# Mutating a minibinder against RuvA

The starting design is a 68-residue minibinder that rests its first and fourth helices on a mostly helical patch of RuvA, a subunit of the Holliday junction branch migration complex, here from the Terrabacteria group.

Target sequence: MYSYIIGKIVEINVDHIVVENNGIGYLIYVSNPYEFTKGKEIKVYLYQYVKEDVLLLYGFKTIEEKEMFLKLILVKGIGCKTAIGILATGDLERIISAIETNDVNYLKKIPGIGPKAAKQIILDLQGKFNDVPITIKTNDDLQEALEVLIALGYRKVEVEKALKVLADENLDTNGYVKRALSLLVK

Starting binder sequence: SDKTMVRGFFADLANSGASPEEMRRQYRRFVRENGGIGSSQEYQDFMDRFAAATDGERIRMLVALARQ

The predicted pose of the binder on its target:
């Protein structure tokens, strides 16, 4: 099973690139083909899709994109083509944030994703991204409040959701912590 | 972690509206029910200050506790 390829980009098409390695051209389906530059040498992480009469290569610029793809294809109703379409939004952190914050509206705007699929993605993948930072819009006091609330034992996703609601209130760290605690009460 | 569990207890306590006496009862129950977690002299001293504090002081104490 191929894990990655290093080679020169010799073709760029609407849904794939061709990477040449030692005289062999590998046809690789990617989320954003026009982000690649013809003639450049690149490392592409691979997923080899093998079913009965089908062998396809899916490619990723980073291991994080490949890992996200692998998680997405495990969701009922999400195949390789749909997973590539999700990654084509170009913002892995926003996708993770949407999953972790129950943002059905963001996910269902993705081509090929309806409300049922968006909810299934959230159901299956929420809590699977513990090591990935979710970026809240910048305020030093907001960032500090996030760190405090996580240290107090609240789930990062729930804290980010609460602080997103409060972001426009121009509070200090203690104010954000106070307000967020009232929102996080079970 | 034990540290996170104790911090979460005090955060819940700050949000509870409990009297200082009720806070102390809840602390003793928490320690008992969690195998002595949170029973160090440091946490006992913190509990004493926490019960005596105003609501605003308790938020500052939680922030300071979280930064340790």
């Amino acid at each position: 099973m191929y894990s990655y390829i290093i080679g020169k980009i010799v073709e760029i098409n609407v849904d794939h690139i061709v990477v040449e390695n030692n005289g062999i051209g590998y046809l690789i389906y990617v989320s954003n083909p026009y982000e690649f530059t013809k003639g450049k040498e690149i490392k592409v992480y691979l997923y080899q899709y093998v079913k009965e009469d089908v062998l396809l290569l899916y490619g990723f610029k980073t291991i994080e994109e490949k890992e996200m793809f692998l998680k997405l294809i495990l969701v009922k109703g999400i195949g390789c083509k749909t997973a590539i379409g999700i990654l084509a939004t170009g913002d892995l952190e926003r996708i993770i944030s949407a999953i972790e914050t129950n943002d059905v509206n963001y996910l269902k705007k993705i081509p090929g994703i309806g409300p049922k699929a968006a909810k299934q993605i959230i159901l299956d993948l929420q809590g699977k991204f513990n090591d990935v930072p979710i970026t809240i819009k910048t305020n030093d006091d907001l960032q500090e409040a996030l760190e405090v609330l996580i240290a107090l034992g609240y789930r990062k996703v729930e804290v980010e959701k609460a602080l997103k609601v409060l972001a426009d209130e121009n509070l200090d760290t203690n104010g954000y912590v106070k307000r967020a605690l009232s929102l996080l009460v079970k | 972690s034990d540290k996170t569990m104790v911090r979460g207890f005090f955060a819940d306590l700050a949000n509870s509206g409990a009297s200082p006496e009720e806070m102390r009862r809840q602390y003793r129950r928490f320690v008992r029910e969690n195998g002595g977690i949170g029973s160090s002299q440091e946490y006992q001293d913190f509990m004493d200050r926490f019960a005596a504090a105003t609501d605003g002081e308790r938020i500052r104490m939680l922030v300071a506790l979280a930064r340790q």

On binder helix 1, R7, G8 and A11 gather around target L152, D12 hydrogen-bonds to target Y154, and N15 meets target L181. On helix 4, I59, V63 and A66 cover a largely nonpolar strip that includes target V148 and V177, while R67 forms a salt bridge with target E144.

All structures and binding effects here are computed, not measured. Each trial makes one mutation in the baseline, the best binder so far.

## Trial 1: V63F

V63, on helix 4, nestles against target V148 and V177. With phenylalanine here, the design is predicted to bind far worse. No reliable complex emerges, and the ring is probably too large for the space.

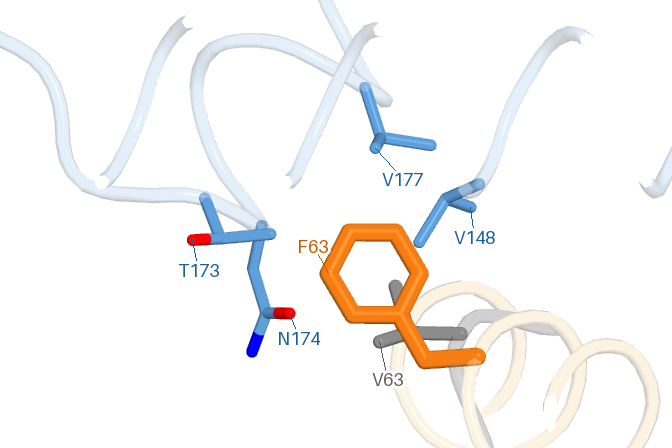
V63F overlaid on the earlier pose, with the old side chain gray, the new one orange, and target V148, T173, N174 and V177 blue. Each close-up shows one of several predicted models, with close polar atoms joined by dashes; the text goes by what most predictions agree on, which may be fewer bonds.

## Trial 2: V63M

Flexible methionine replaces the same valine beside target V148 and V177. This variant is predicted to bind worse, and its placement is uncertain. Flexibility may make methionine less disruptive than phenylalanine, but the site seems to prefer something compact.

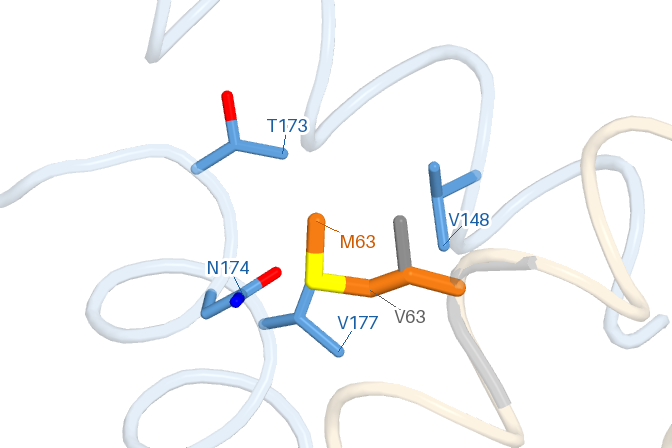
V63M overlaid on the earlier pose, beside target V148 and V177.

## Trial 3: I59D

I59, on helix 4, lies against target N174, V177 and K178. The aspartate variant is predicted to bind far worse and finds no dependable position. Despite the nearby lysine, a short, charged side chain is probably a poor substitute for nonpolar packing.

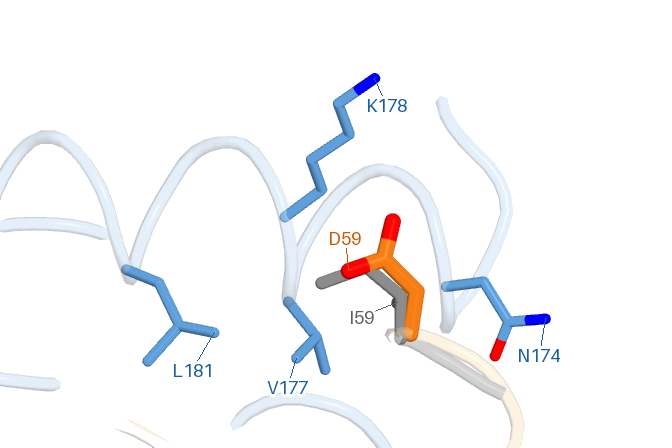
I59D superimposed on the earlier pose, with target N174, V177, K178 and L181.

## Trial 4: A66I

A66, near the end of helix 4, touches target V148 and L152. Enlarging it to isoleucine gives a design predicted to bind worse. The modelled arrangement is unreliable, but the helix may sit too close to the target to admit a branched side chain.

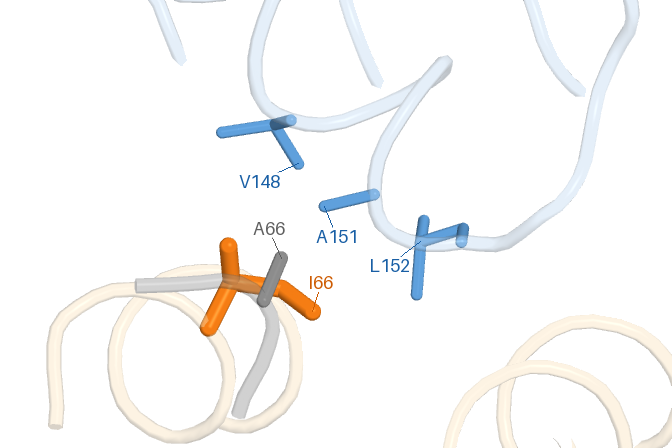
A66I with target V148, A151 and L152.

## Trial 5: G8R

G8, on helix 1, makes a backbone-to-backbone hydrogen bond with target L152. With arginine in its place, the design is predicted to bind better, and G8R enters the baseline. R8 keeps that bond, adds one to the backbone of target G153 and lies against target Y154. Its long stem and polar tip seem well suited to a loop offering both an aromatic ring and accessible backbone.

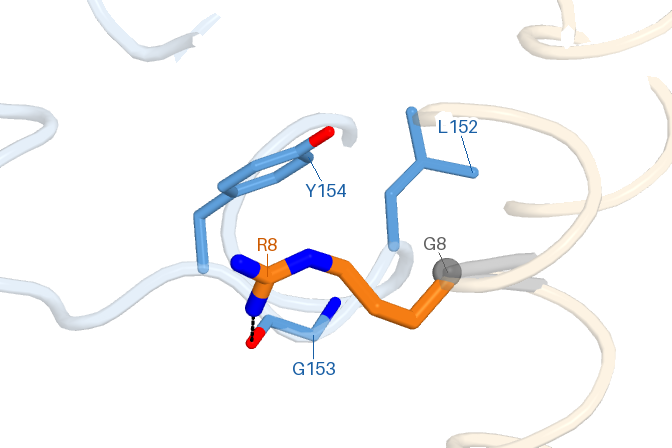
G8R with target L152, G153 and Y154.

## Trial 6: I59D

Aspartate again replaces the isoleucine that contacts target N174, V177 and K178, now with binder R8 present. The result is predicted to bind far worse, with no trustworthy placement. The added contacts on helix 1 apparently cannot offset this loss on helix 4.

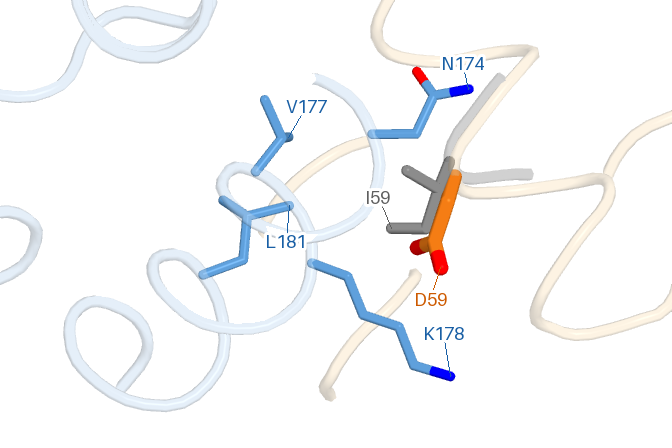
I59D among target N174, V177, K178 and L181.

## Trial 7: R7M

R7, on helix 1, leans on target L152. Swapping it for methionine yields a binder predicted to bind worse. M7 still touches that leucine, but binder L62 loses its contact with it. Arginine may therefore help seat both helices around the leucine.

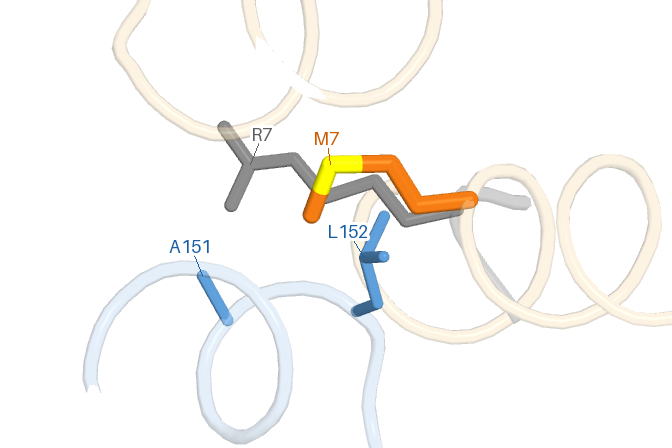
R7M beside target A151 and L152.

## Trial 8: L62S

Serine replaces L62, the helix 4 residue that meets target L152 in the baseline. The design is predicted to bind far worse, and how it would sit is unclear. A small polar side chain likely leaves a gap in the hydrophobic cover over the target leucine.

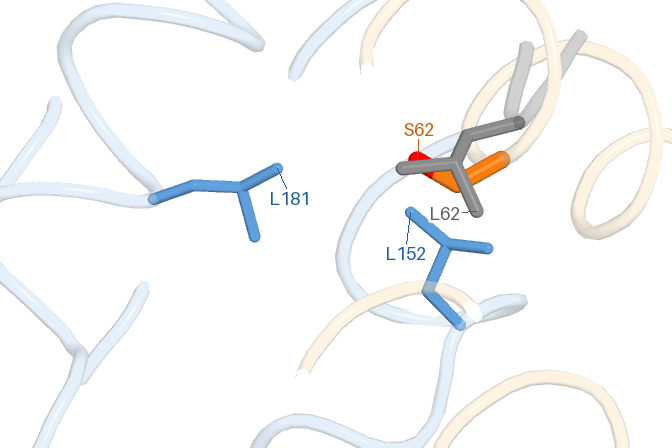
L62S overlaid on the earlier pose, with target L152 and L181.

## Trial 9: T4R

T4, early in helix 1, only grazes target A151, L152 and G153. With arginine, predicted binding is about the same, so the baseline keeps threonine. R4 does rest against target G153, but this peripheral contact seems to add little.

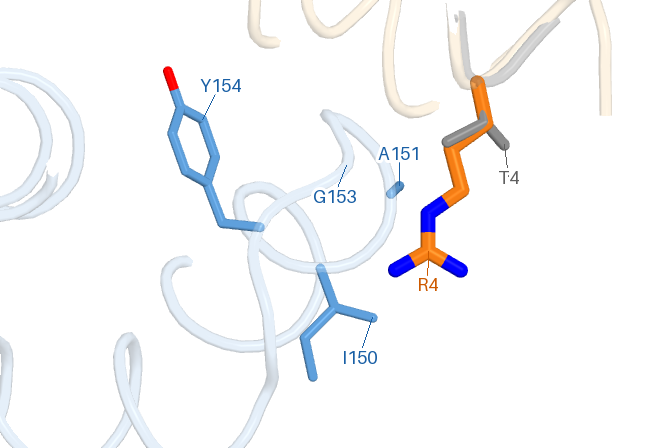
T4R near target I150, A151, G153 and Y154.

## Trial 10: A11E

A11, on helix 1, tucks against target L152 and Y154. The glutamate variant is predicted to bind far worse. It has no well-defined complex, plausibly because it forces both bulk and charge into a tight, mostly nonpolar spot.

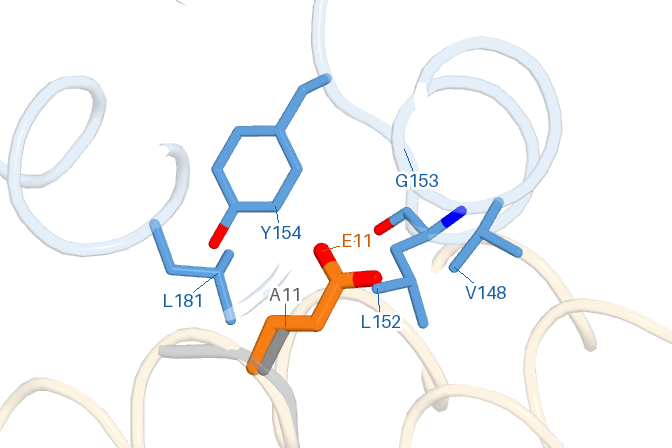
A11E superimposed on the earlier pose, with target V148, L152, Y154 and L181.

## Trial 11: I59E

Glutamate, one carbon longer than aspartate, takes the place of I59 against target N174, V177 and K178. This design is predicted to bind far worse, and its orientation is unresolved. Extra reach does not rescue an acid here, which suggests that the site needs a nonpolar surface.

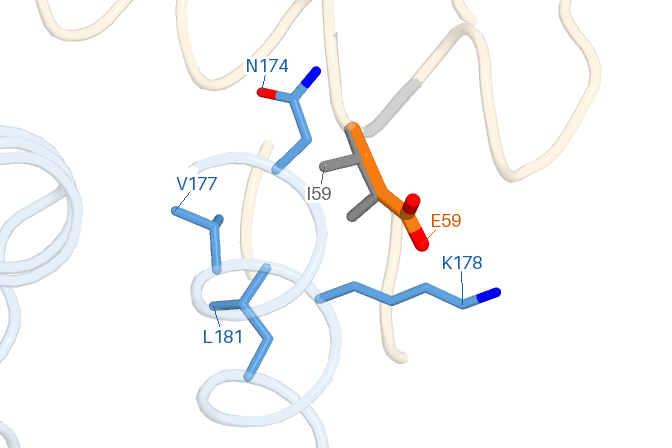
I59E overlaid on the earlier pose, facing target N174, V177, K178 and L181.

## Trial 12: R7V

Binder R7, which lies along target L152, becomes valine. The variant is predicted to bind far worse and cannot be placed reliably. Since methionine costs less, length probably matters here, and valine's weaker tendency to form helices may add to the penalty.

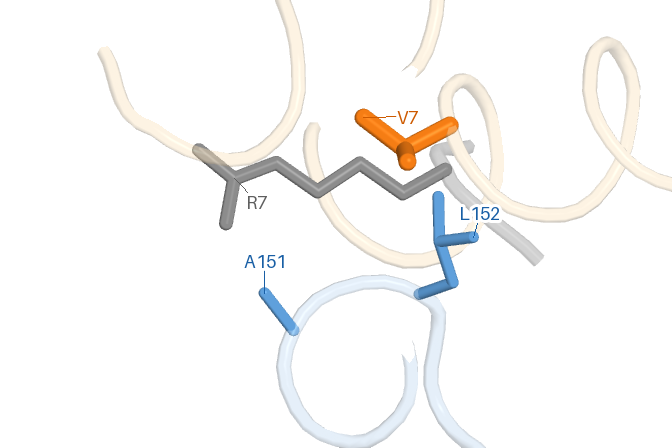
R7V next to target A151 and L152.

## Trial 13: N15M

N15, on helix 1, touches target V185 in the current baseline. Changed to methionine, it gives a design predicted to bind better, and N15M is carried forward with G8R. M15 spans target L181, S182 and V185. A flexible nonpolar chain likely covers the leucine and valine better than a short amide can.

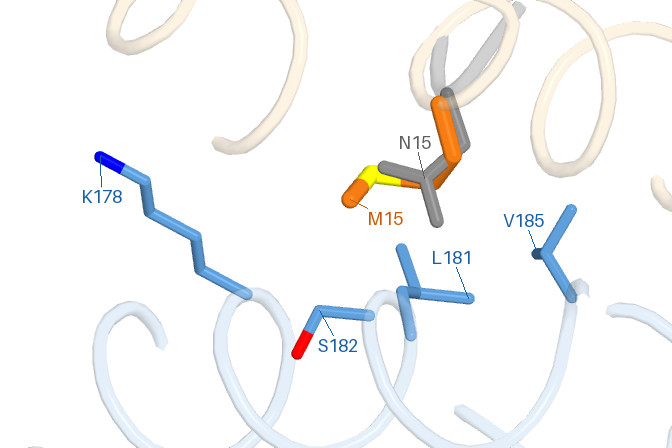
N15M with target K178, L181, S182 and V185.

## Trial 14: A11V

Valine adds uncharged bulk at binder A11, next to target L152 and Y154. The design is predicted to bind worse. V11 keeps both neighbours and reaches target L181, while binder R7 gains a hydrogen bond to the backbone of target A151. However, target L152 loses its backbone bond with binder R8 and its contact with binder L62, and target Y154 loses its bond with binder D12. Even modest bulk seems to nudge the surrounding interface out of alignment.

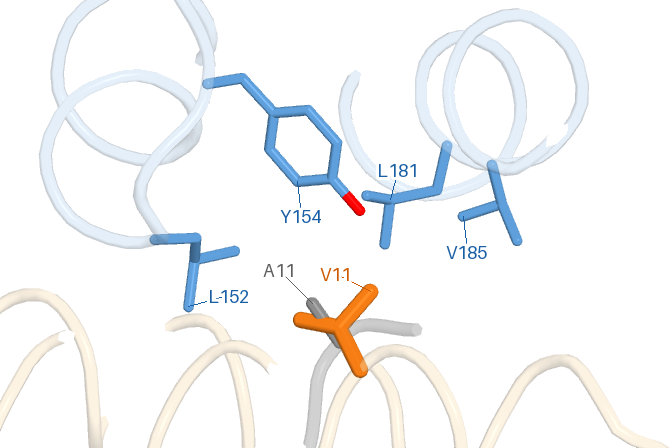
A11V among target L152, Y154, L181 and V185.

## Trial 15: I59H

Histidine brings a polar ring to binder position 59, where isoleucine contacts target N174, V177 and K178. This variant is predicted to bind far worse. H59 retains only the lysine contact, and binder D55 gains a salt bridge to that same lysine. The new charge pair apparently cannot repay the lost packing.

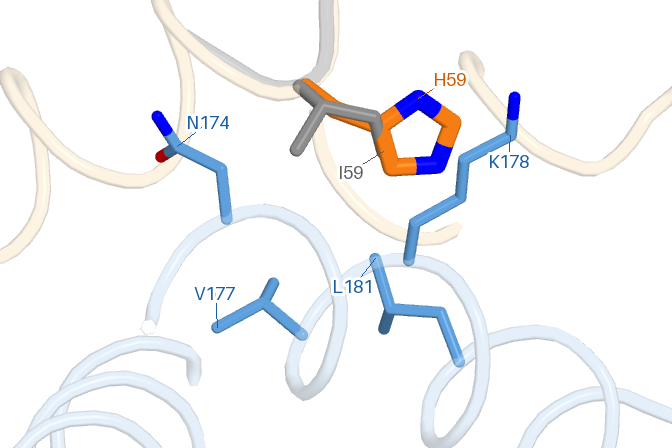
I59H with target N174, V177, K178 and L181.

## Trial 16: G56D

G56, on helix 4, has no consistent contact with the target. With aspartate here, the design is predicted to bind better, so G56D joins the baseline. D56 forms a salt bridge with target K178. Unlike an acid at position 59, it engages the lysine while leaving the isoleucine in place, which probably explains the contrast. Replacing glycine may also steady the helix.

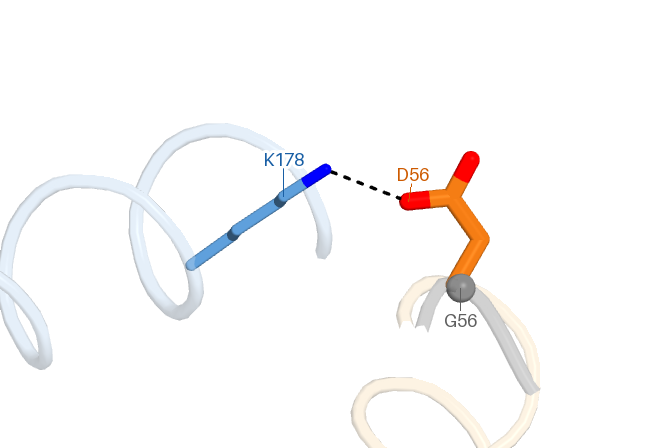
G56D beside target K178.

## Trial 17: R8I

Binder R8 hydrogen-bonds to the backbones of target L152 and G153 and rests on target Y154. Substituting isoleucine gives a design predicted to bind far worse. I8 touches only target G153, and binder A11 loses target L152, although binder R7 gains a bond to the backbone of target A151. A branched, nonpolar side chain seems unable to follow the loop as arginine does.

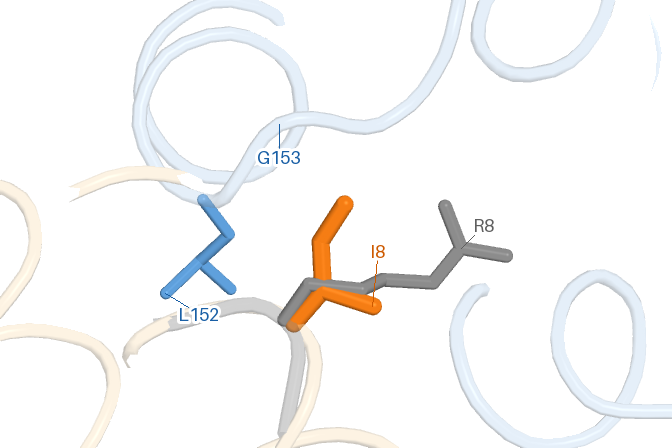
R8I near target L152 and G153, with the old binder overlaid on the new pose.

## The final design: G8R, N15M and G56D

The best design of the series carries these three mutations. It is predicted to bind far better than the start, and its interface is modelled with confidence.

Final binder sequence: SDKTMVRRFFADLAMSGASPEEMRRQYRRFVRENGGIGSSQEYQDFMDRFAAATDDERIRMLVALARQ

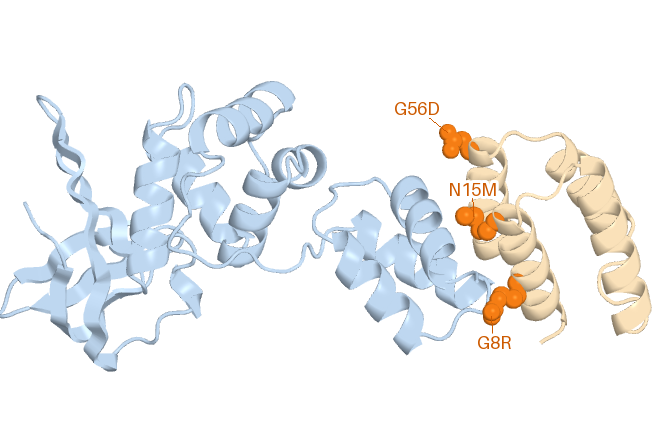
The whole final complex, with the target pale blue, the binder pale orange, and the G8R, N15M and G56D side chains as orange spheres.

## What this target wants from a binder

The predictions favor a snug, nonpolar centre over target V148, L152 and V177. On the binder, that means hydrophobic I59 and L62, compact V63, small alanines at 11 and 66, and the long side chain of R7.

Around this centre, they favor arginine at 8 for the target's G153 and Y154 loop, methionine at 15 for target L181 and V185, and aspartate at 56 for target K178. Binder D12 and R67 supply polar links to target Y154 and E144, respectively, though no trial tests them directly.

The predictions disfavor extra bulk at binder positions 11, 63 and 66, polar or charged replacements at 59 and 62, and trading the arginine at 7 or 8 for a shorter hydrophobic side chain. New contacts appear most useful when they leave the central packing intact.